# Editing a minibinder against calmodulin

A phenylalanine stands out at this site on calmodulin, the calcium-sensing protein, here from Oligohymenophorea. Side chains from two helices of a 92-residue minibinder meet at its ring.

Target sequence: MDKINPEKILSEEEKKACKESFDAYDKLGYGTLEVEELQKVLEELGEKPTKEELYKMISEVDKTNKGYIEFNDFMRAIAYYKMLEKESENDDTLEAFVAMGGSVDKSGNVDTAKLIQIVRDEFNMTIDIERLIHEIDHDKSGKISFDEFKALLSK

Starting binder: PPPLTEEEKEKVLEQLYELIERGRKKMKKVKKEIKDLEAANQVEEKFEEAIEAILKAFEEGKITPEEARKEVKKTGKTFVMVLMLIRRLENQ

The predicted pose of the binder on its target:
Amino acid sequence: MDKINPEKILSEEEKKACKESFDAYDKLGYGTLEVEELQKVLEELGEKPTKEELYKMISEVDKTNKGYIEFNDFMRAIAYYKMLEKESENDDTLEAFVAMGGSVDKSGNVDTAKLIQIVRDEFNMTIDIERLIHEIDHDKSGKISFDEFKALLSK
Amino acid sequence: PPPLTEEEKEKVLEQLYELIERGRKKMKKVKKEIKDLEAANQVEEKFEEAIEAILKAFEEGKITPEEARKEVKKTGKTFVMVLMLIRRLENQ
């Protein structure tokens, strides 16, 4: 059985929106959605998956290649998509780390002065980045590791 | 390096627009989680200005295709990072 649990990943508002969208595309009233419609439903929910993402979703929930899915499978597809986006955000963090002077293997450090320069000088924004850096840079070295950088960029 | 043919230039532009759209998608995803929409919109506006400058430099032959792709990728990563920092500060 899949470890993807839509109840833990989707809010009540998202589940309601999923149900409304599913019902709108369940043209025959059989409780099914044709997999060809999955992209359109996602776009109506405000998402625009890549072709690769869509392919992964379909293969995850229509393993027997029936061409249609039931509502529970639809909710698993949406939850799976949200997990794929979370994985992409983690990749973005590593890419930012490398752009700021870190290494692709997550070794190395980011210079806090460079972070301050970008936020305050280049974007002319009044963001209290120094407070966040102070909380993360425990040894006050002026350099932060990947784990510290990831903590800095997390929600 | 030899000048690009128009056909080669068009293919590079297609690649650049794909990279730009990847950056836009990632920025819009993070923006959904930001309360200060004015700040987020300002970041998106600065992104577009940076992209226009890169595209202009490429069109004028001032940078190579590889340099243009590298700068578009770097710009996207940097601006996504700035949005993530704004989001983080709102959660303090």
């Amino acid at each position: 059985m899949d470890k993807i649990n839509p109840e833990k990943i989707l809010s009540e508002e998202e589940k309601k929106a999923c149900k409304e969208s599913f019902d709108a595309y369940d043209k025959l009233g059989y409780g099914t959605l044709e997999v060809e419609e999955l992209q359109k439903v996602l776009e109506e929910l405000g998402e625009k998956p890549t072709k690769e993402e869509l392919y992964k979703m379909i293969s995850e929930v229509d393993k027997t290649n029936k061409g249609y899915i039931e509502f529970n499978d639809f909710m698993r597809a949406i939850a799976y998509y949200k997990m794929l986006e979370k994985e992409s955000e983690n990749d973005d963090t590593l890419e930012a780390f490398v752009a700021m002077g870190g290494s692709v293997d997550k070794s190395g450090n980011v210079d806090t002065a460079k972070l301050i320069q970008i936020v305050r000088d280049e974007f002319n924004m009044t963001i209290d980045i120094e407070r966040l850096i102070h909380e993360i840079d425990h040894d006050k070295s002026g350099k932060i590791s990947f784990d510290e950088f990831k903590a800095l960029l997390s929600k | 390096p030899p000048p690009l043919t128009e056909e080669e230039k068009e293919k590079v532009l297609e690649q650049l627009y794909e990279l730009i759209e990847r950056g836009r998608k990632k920025m819009k995803k993070v923006k959904k989680e930001i309360k200060d929409l004015e700040a987020a919109n300002q970041v998106e506006e600065k992104f577009e200005e940076a992209i226009e400058a890169i595209l202009k430099a490429f069109e004028e032959g001032k940078i190579t295709p590889e340099e243009a792709r590298k700068e578009v990728k770097k710009t996207g990563k940097t601006f996504v990072m700035v949005l993530m920092l704004i989001r983080r500060l709102e959660n303090q």

That residue is the target's Phe123. Nearby, binder helix 3 sets Met81 and Leu85 against a hydrophobic surface that includes the target's Met100, Ile129, Phe149 and Leu153, while Lys26 on binder helix 1 forms salt bridges with the target's Asp92 and Glu95.

Structures and outcomes are computed, not measured, with each variant judged by a prediction model's score for the interface. Every variant is built on the best design so far and compared with it, and all edits are to the binder.

## Lys74→Tyr

What happens when a lysine on helix 3 becomes tyrosine?

Result: The variant is superior by the score, and Tyr74 is carried forward. The lysine has no lasting contact with the target, whereas the tyrosine rests against the target's Ala99. The ring probably helps by covering a small nonpolar patch.

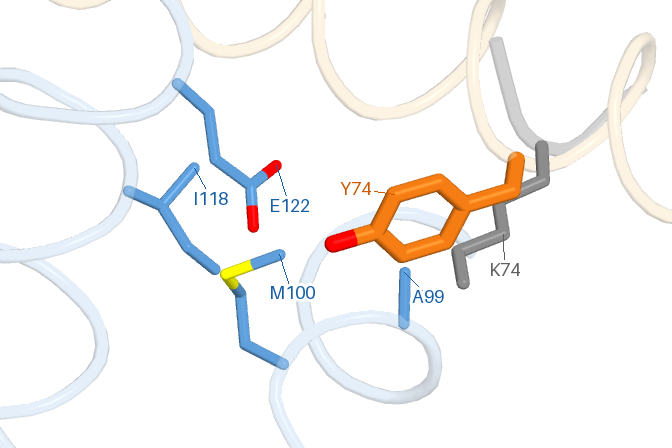
Lys74→Tyr, with the old side chain in gray, the new one in orange, and target residues Ala99, Met100, Ile118 and Glu122 in blue. Each close-up shows one of several predicted models, with close polar atoms joined by dashes; the text counts only contacts that most of the models share.

## Thr78→Met, Arg88→Val and Gln92→Tyr

How do two edits on helix 3 and one at the binder's tail fare together?

Result: A much weaker binder is expected, and the edits are dropped. Met78, like the threonine, only grazes the target. Tyr92 keeps the glutamine's contacts with target Leu132 and Glu135 and adds Arg131. Val88 touches target Leu132 and Lys155 but gives up Leu152 and a hydrogen bond to the Ala151 backbone. Binder Glu33 also loses its salt bridge to Lys155. The lost polar links may matter, though no single edit can be blamed.

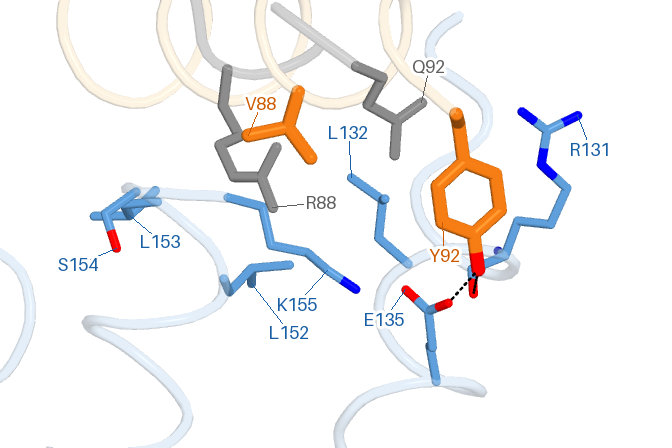
Arg88→Val and Gln92→Tyr beside target residues including Arg131, Leu132, Glu135, Leu152 and Lys155.

## Lys29→Tyr

What does a tyrosine do in place of this lysine on helix 1?

Result: By the score it is inferior, so Lys29 stays. The lysine only brushes the target's Glu85 and Ser88, while the tyrosine lies against Glu85. Closer contact may not make up for removing a positive charge beside an acidic surface.

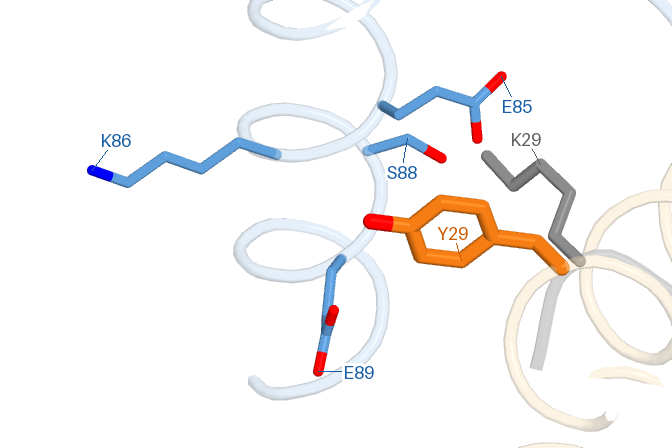
Lys29→Tyr with target Glu85, Lys86, Ser88 and Glu89.

## Leu89→Arg

What follows from putting a charge near the end of helix 3?

Result: The score is essentially unchanged, and Leu89 is retained. Leucine sits against the target's Ile127, Asp128 and Leu132, whereas arginine just skims the last two. This packing therefore seems to be dispensable, or else a positive charge near Asp128 offsets its loss.

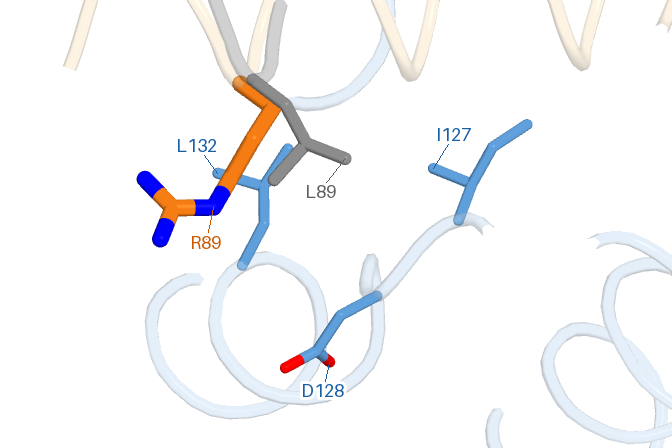
Leu89→Arg with target Ile127, Asp128 and Leu132.

## Lys29→Leu

How does an aliphatic side chain fare at position 29?

Result: This variant is expected to be a weaker binder and is set aside. Leucine makes only glancing contact with the target's Glu85. Two different uncharged replacements both fall behind, which suggests that the lysine contributes through its charge even without close packing.

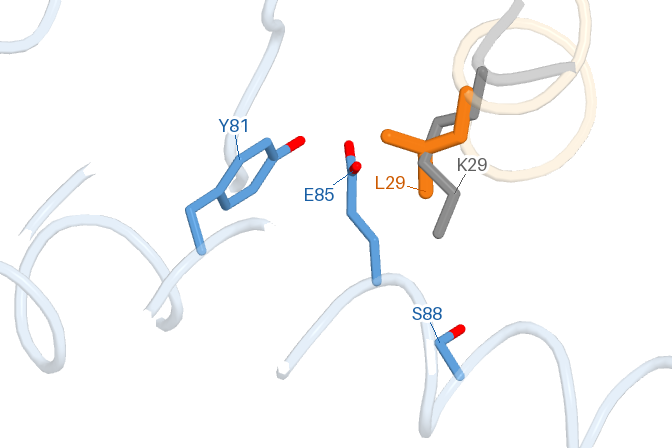
Lys29→Leu with target Tyr81, Glu85 and Ser88.

## Met81→Leu

What comes of exchanging one hydrophobic side chain for another on helix 3?

Result: Leucine is inferior by the score, and Met81 remains. Both touch the target's Ala96, Met100, Phe149 and Leu153, but only methionine reaches Leu115. Its longer, unbranched chain probably fits this pocket better. Elsewhere, binder Met84 loses contact with target Glu89, and binder Asn91 gains contact with target Lys155.

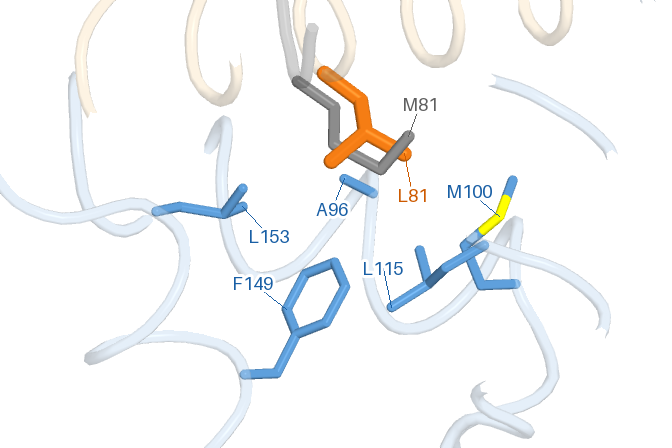
Met81→Leu among target Ala96, Met100, Leu115, Phe149 and Leu153.

## Tyr74→Trp, Met81→Asn and Leu85→Ala

What if helix 3 takes a larger ring, a polar amide and a methyl group at once?

Result: The variant is far inferior by the score and is discarded. The model cannot place it reliably, so its contacts are unknown. Met81 and Leu85 normally cover much of the target's hydrophobic surface, and making one polar while shortening the other plausibly undermines that packing. The tryptophan's effect cannot be separated from theirs.

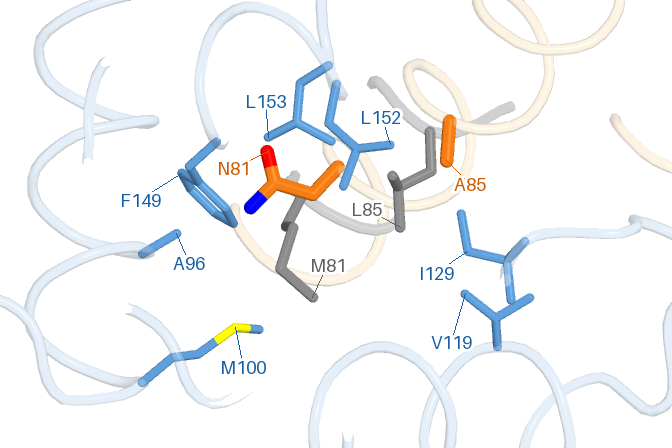
Met81→Asn and Leu85→Ala with target residues including Met100, Ile129, Phe149 and Leu153.

## Ala50→Met, Glu66→Gly and Lys77→Arg

How does the design respond to one edit on helix 2 and two on helix 3?

Result: A stronger binder is expected, and all three edits join the best design so far. Positions 50 and 66 have no steady target contact before or after, and Arg77 lies against the target's Glu95 as the lysine does. Binder Arg22 gains a salt bridge to Glu95, while binder Met84 loses contact with target Glu89. The new bridge may help, but the credit belongs to the edits as a group.

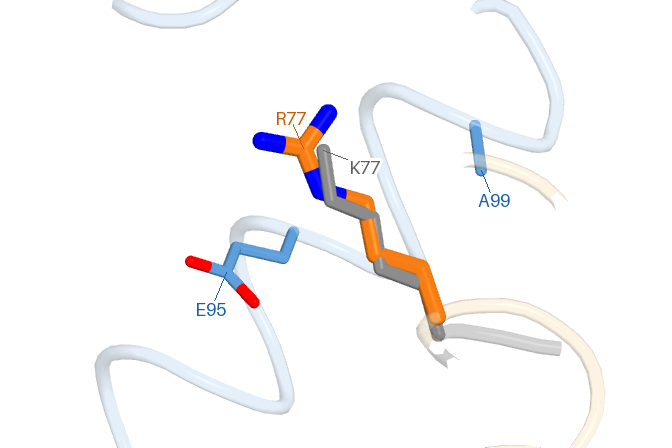
Lys77→Arg with target Glu95 and Ala99.

## Phe79→Val, Leu85→Phe and Arg88→Thr

What is the effect of removing one ring, adding another and shortening a polar side chain on helix 3?

Result: The two designs are about level by the score, and the edits are not adopted. Val79 still touches the target's Phe123. Phe85 keeps the leucine's partners and adds target Leu115 and Val119. Thr88 preserves the arginine's packing and hydrogen-bonds to the target backbone at Leu152 and Ser154. Binder Gln42 gains contacts too, so a longer set of contacts need not mean a better score.

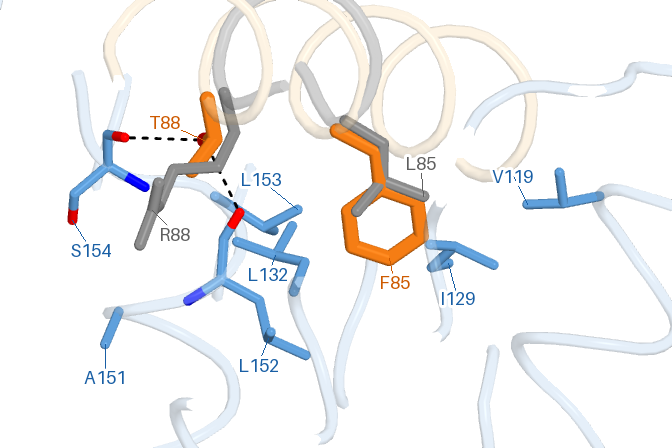
Leu85→Phe and Arg88→Thr with target residues including Val119, Ile129, Leu132, Leu152 and Ser154.

## Arg87→Ile

How does a branched hydrocarbon compare with this arginine on helix 3?

Result: It is expected to make a far weaker binder, so Arg87 stays. The arginine hydrogen-bonds to the backbone of the target's Leu153 and lies along Lys155 despite their like charges. Isoleucine's side chain cannot form that bond and hardly reaches Lys155. The bridge from binder Arg22 to target Glu95 also disappears. Arg87 may help hold the target's C-terminal end in place.

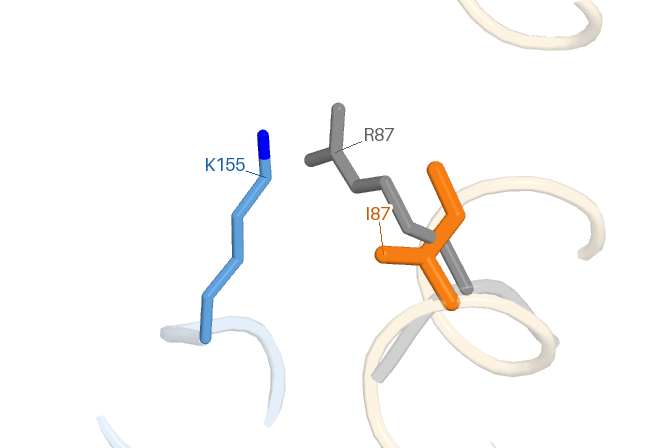
Arg87→Ile near target Lys155, with the old binder laid onto the new pose.

## Lys70→Tyr

What does a tyrosine do earlier along helix 3?

Result: Predicted binding is about the same, and Lys70 is kept. The lysine has no steady partner on the target, while the tyrosine meets the target's Gly46 and Lys48. These contacts, outside the main hydrophobic site, appear to add little.

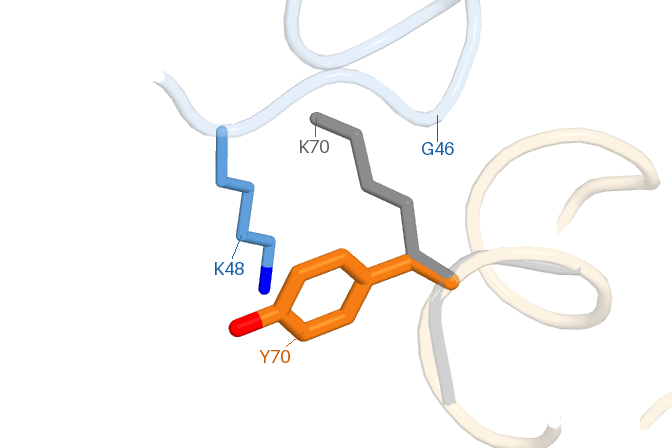
Lys70→Tyr near target Gly46 and Lys48, with the old binder overlaid on the new pose.

## Lys26→Arg, Arg77→His and Leu85→Lys

What happens when two basic residues are replaced and a leucine becomes lysine?

Result: By the score this variant is greatly inferior, and none of its edits is kept. No dependable bound arrangement emerges. The likeliest cause is the charge introduced where Leu85 meets the target's Ile129, Leu152 and Leu153. However, the other two edits alter partners of the target's Asp92 and Glu95 and could contribute.

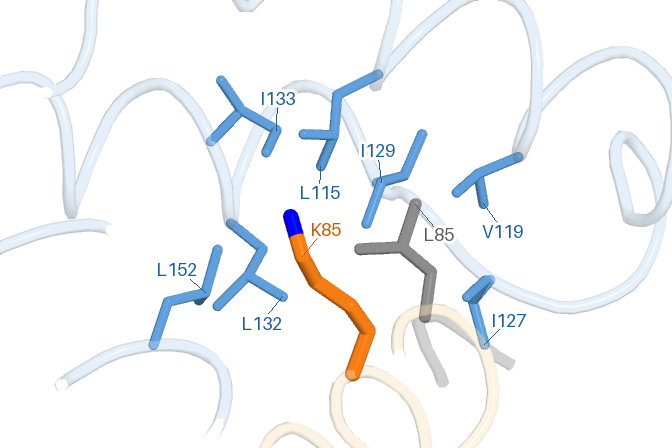
Leu85→Lys among target residues including Leu115, Val119, Ile129 and Leu152.

## Tyr74→Leu

How does leucine compare with the ring at position 74?

Result: A much weaker binder is predicted, and Tyr74 remains. In the best design so far, the tyrosine covers the target's Ala99 and Met100, whereas leucine scarcely reaches Ala99. Binder Arg22 also loses its bridge to target Glu95. Hydrophobic character alone seems insufficient here, and reach or a polar tip may matter.

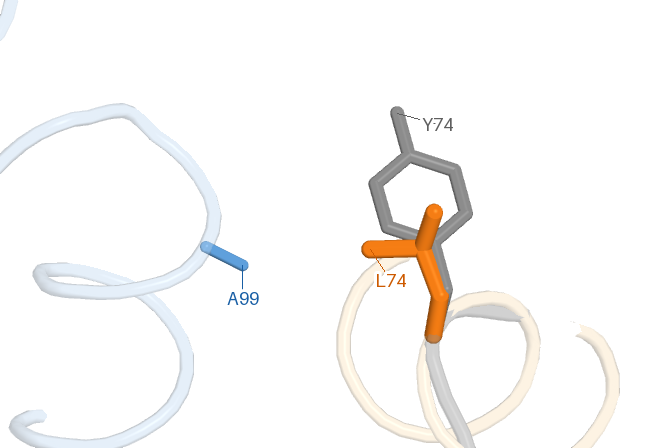
Tyr74→Leu near target Ala99, with the old binder superimposed on the new pose.

## Arg88→Met

What if position 88 stays long and flexible but loses its charge?

Result: The variant is far inferior by the score, so Arg88 stays. Arginine lies against the target's Leu132 and Leu152, but the methionine variant cannot be positioned with confidence, so contacts offer no direct explanation. Valine also appears in a much poorer variant and threonine in a level one. That hints at a preference for a polar side chain, although both come with other edits.

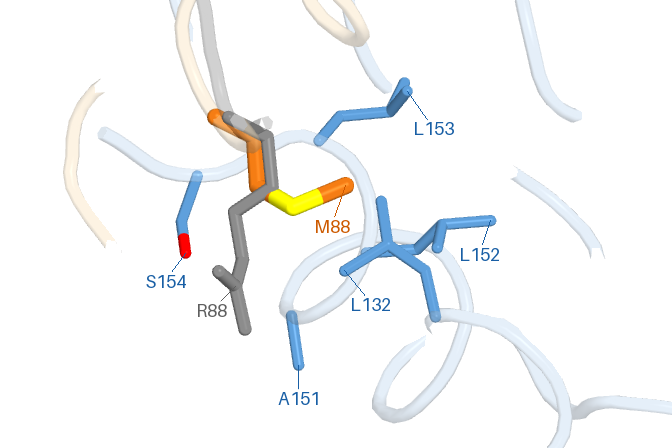
Arg88→Met laid onto the earlier design's pose, with target Leu132, Ala151, Leu152, Leu153 and Ser154.

## Phe79→Tyr

What does adding a hydroxyl to this ring on helix 3 do?

Result: The score hardly moves, and the edit is not taken up. Either ring rests on the target's Phe123, although binder Thr78 loses its own contact with that residue in the variant. The hydroxyl finds no hydrogen-bond partner on the target.

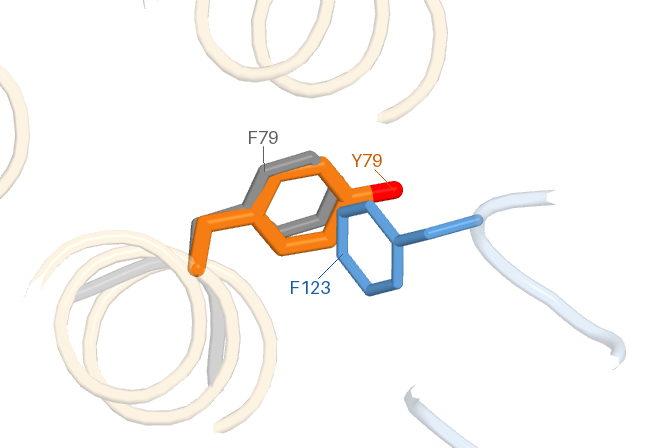
Phe79→Tyr beside target Phe123, with the old binder laid onto the new pose.

## Glu18→Lys, Tyr74→Arg and Thr78→Ile

How does a charge reversal on helix 1 combine with two edits on helix 3?

Result: The variant is expected to bind about equally well, and the best design so far stands. Position 18 has no steady target contact either way. Arg74 trades the ring's packing for a hydrogen bond to the target's Ala99 backbone, close to the like charge of target Lys114. Ile78 makes looser contact than the threonine, while binder Val43 gains target Phe123. Arginine's length and polar tip may supply what leucine lacks at 74, though the other edits could be compensating.

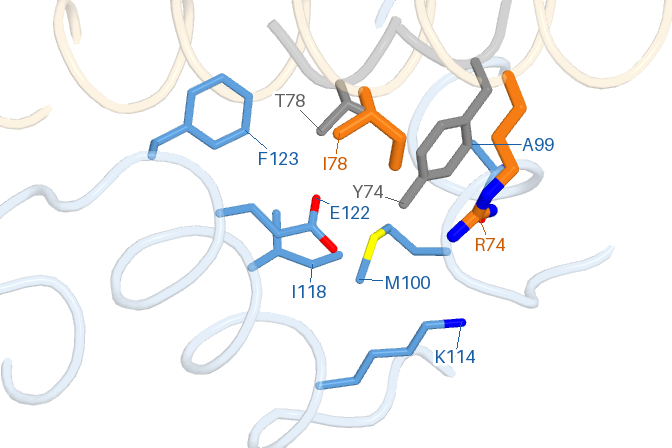
Tyr74→Arg and Thr78→Ile with target residues including Ala99, Met100, Lys114, Ile118 and Phe123.

## Phe79→Ala

What happens when the side chain at position 79 shrinks to a methyl group?

Result: Alanine is superior by the score and is carried forward. It still touches the target's Phe123, and binder Gln42 gains a hydrogen bond to the target's Asn124 backbone, although binder Glu33 now lies near the like charges of target Glu85 and Glu89. A very small side chain may let the binder settle more comfortably around Phe123. The Gln42 bond is unlikely to be the whole reason, since it also forms in the level variant containing Val79.

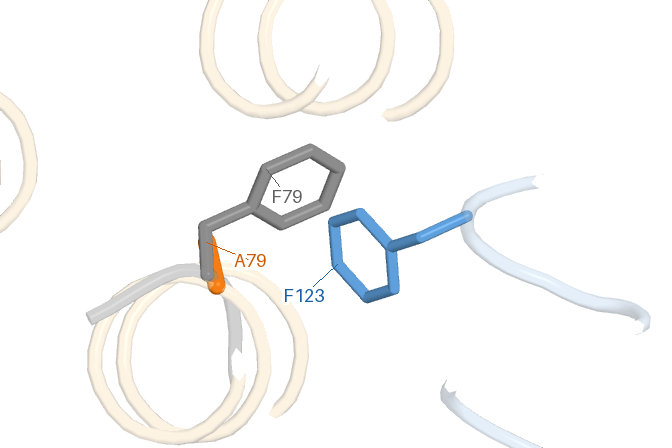
Phe79→Ala beside target Phe123.

## The best design and what this target wants

The best design overall carries Ala50→Met, Glu66→Gly, Lys74→Tyr, Lys77→Arg and Phe79→Ala. It is far superior to the start by the score, and its interface is predicted with confidence.

Final binder: PPPLTEEEKEKVLEQLYELIERGRKKMKKVKKEIKDLEAANQVEEKFEEMIEAILKAFEEGKITPGEARKEVKYTGRTAVMVLMLIRRLENQ

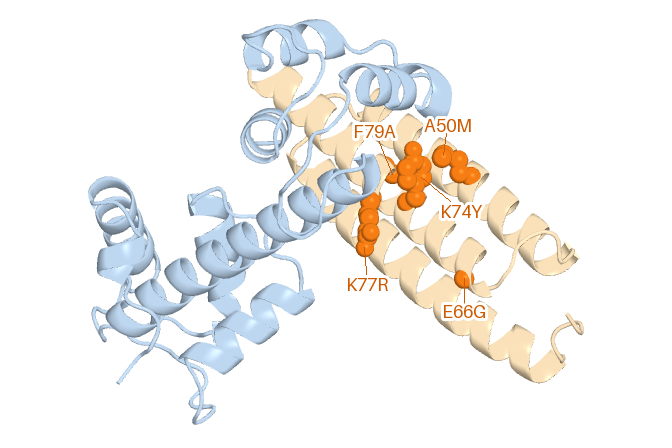
The whole final complex, with the target in pale blue, the binder in pale orange and side chains that differ from the start as orange spheres.

The predictions favor a hydrophobic center on binder helix 3. Methionine suits position 81 better than leucine, and position 85 appears to need a bulky nonpolar residue such as leucine or phenylalanine. Tyrosine is favored at 74, where in the final design it covers the target's Ala99 and hydrogen-bonds to Glu122. At 79, alanine is preferred to a ring, joining binder Val43, Lys46, Met50, Thr78 and Val82 around the target's Phe123.

Around that center, the predictions favor basic and hydrogen-bonding side chains. Binder Arg22, Lys26 and Arg77 pair with the target's acidic patch at Asp92 and Glu95, and binder Lys29 bridges to target Glu53 in the final model. Toward the target's C-terminal end, arginine is favored at binder position 87, and arginine or possibly another polar residue at 88.

The edits to avoid are hydrophobic replacements at 29, 87 and 88, and leucine at 74 or 81. On the less certain evidence of combined edits, the predictions also disfavor a polar residue at 81 and a tiny or charged one at 85.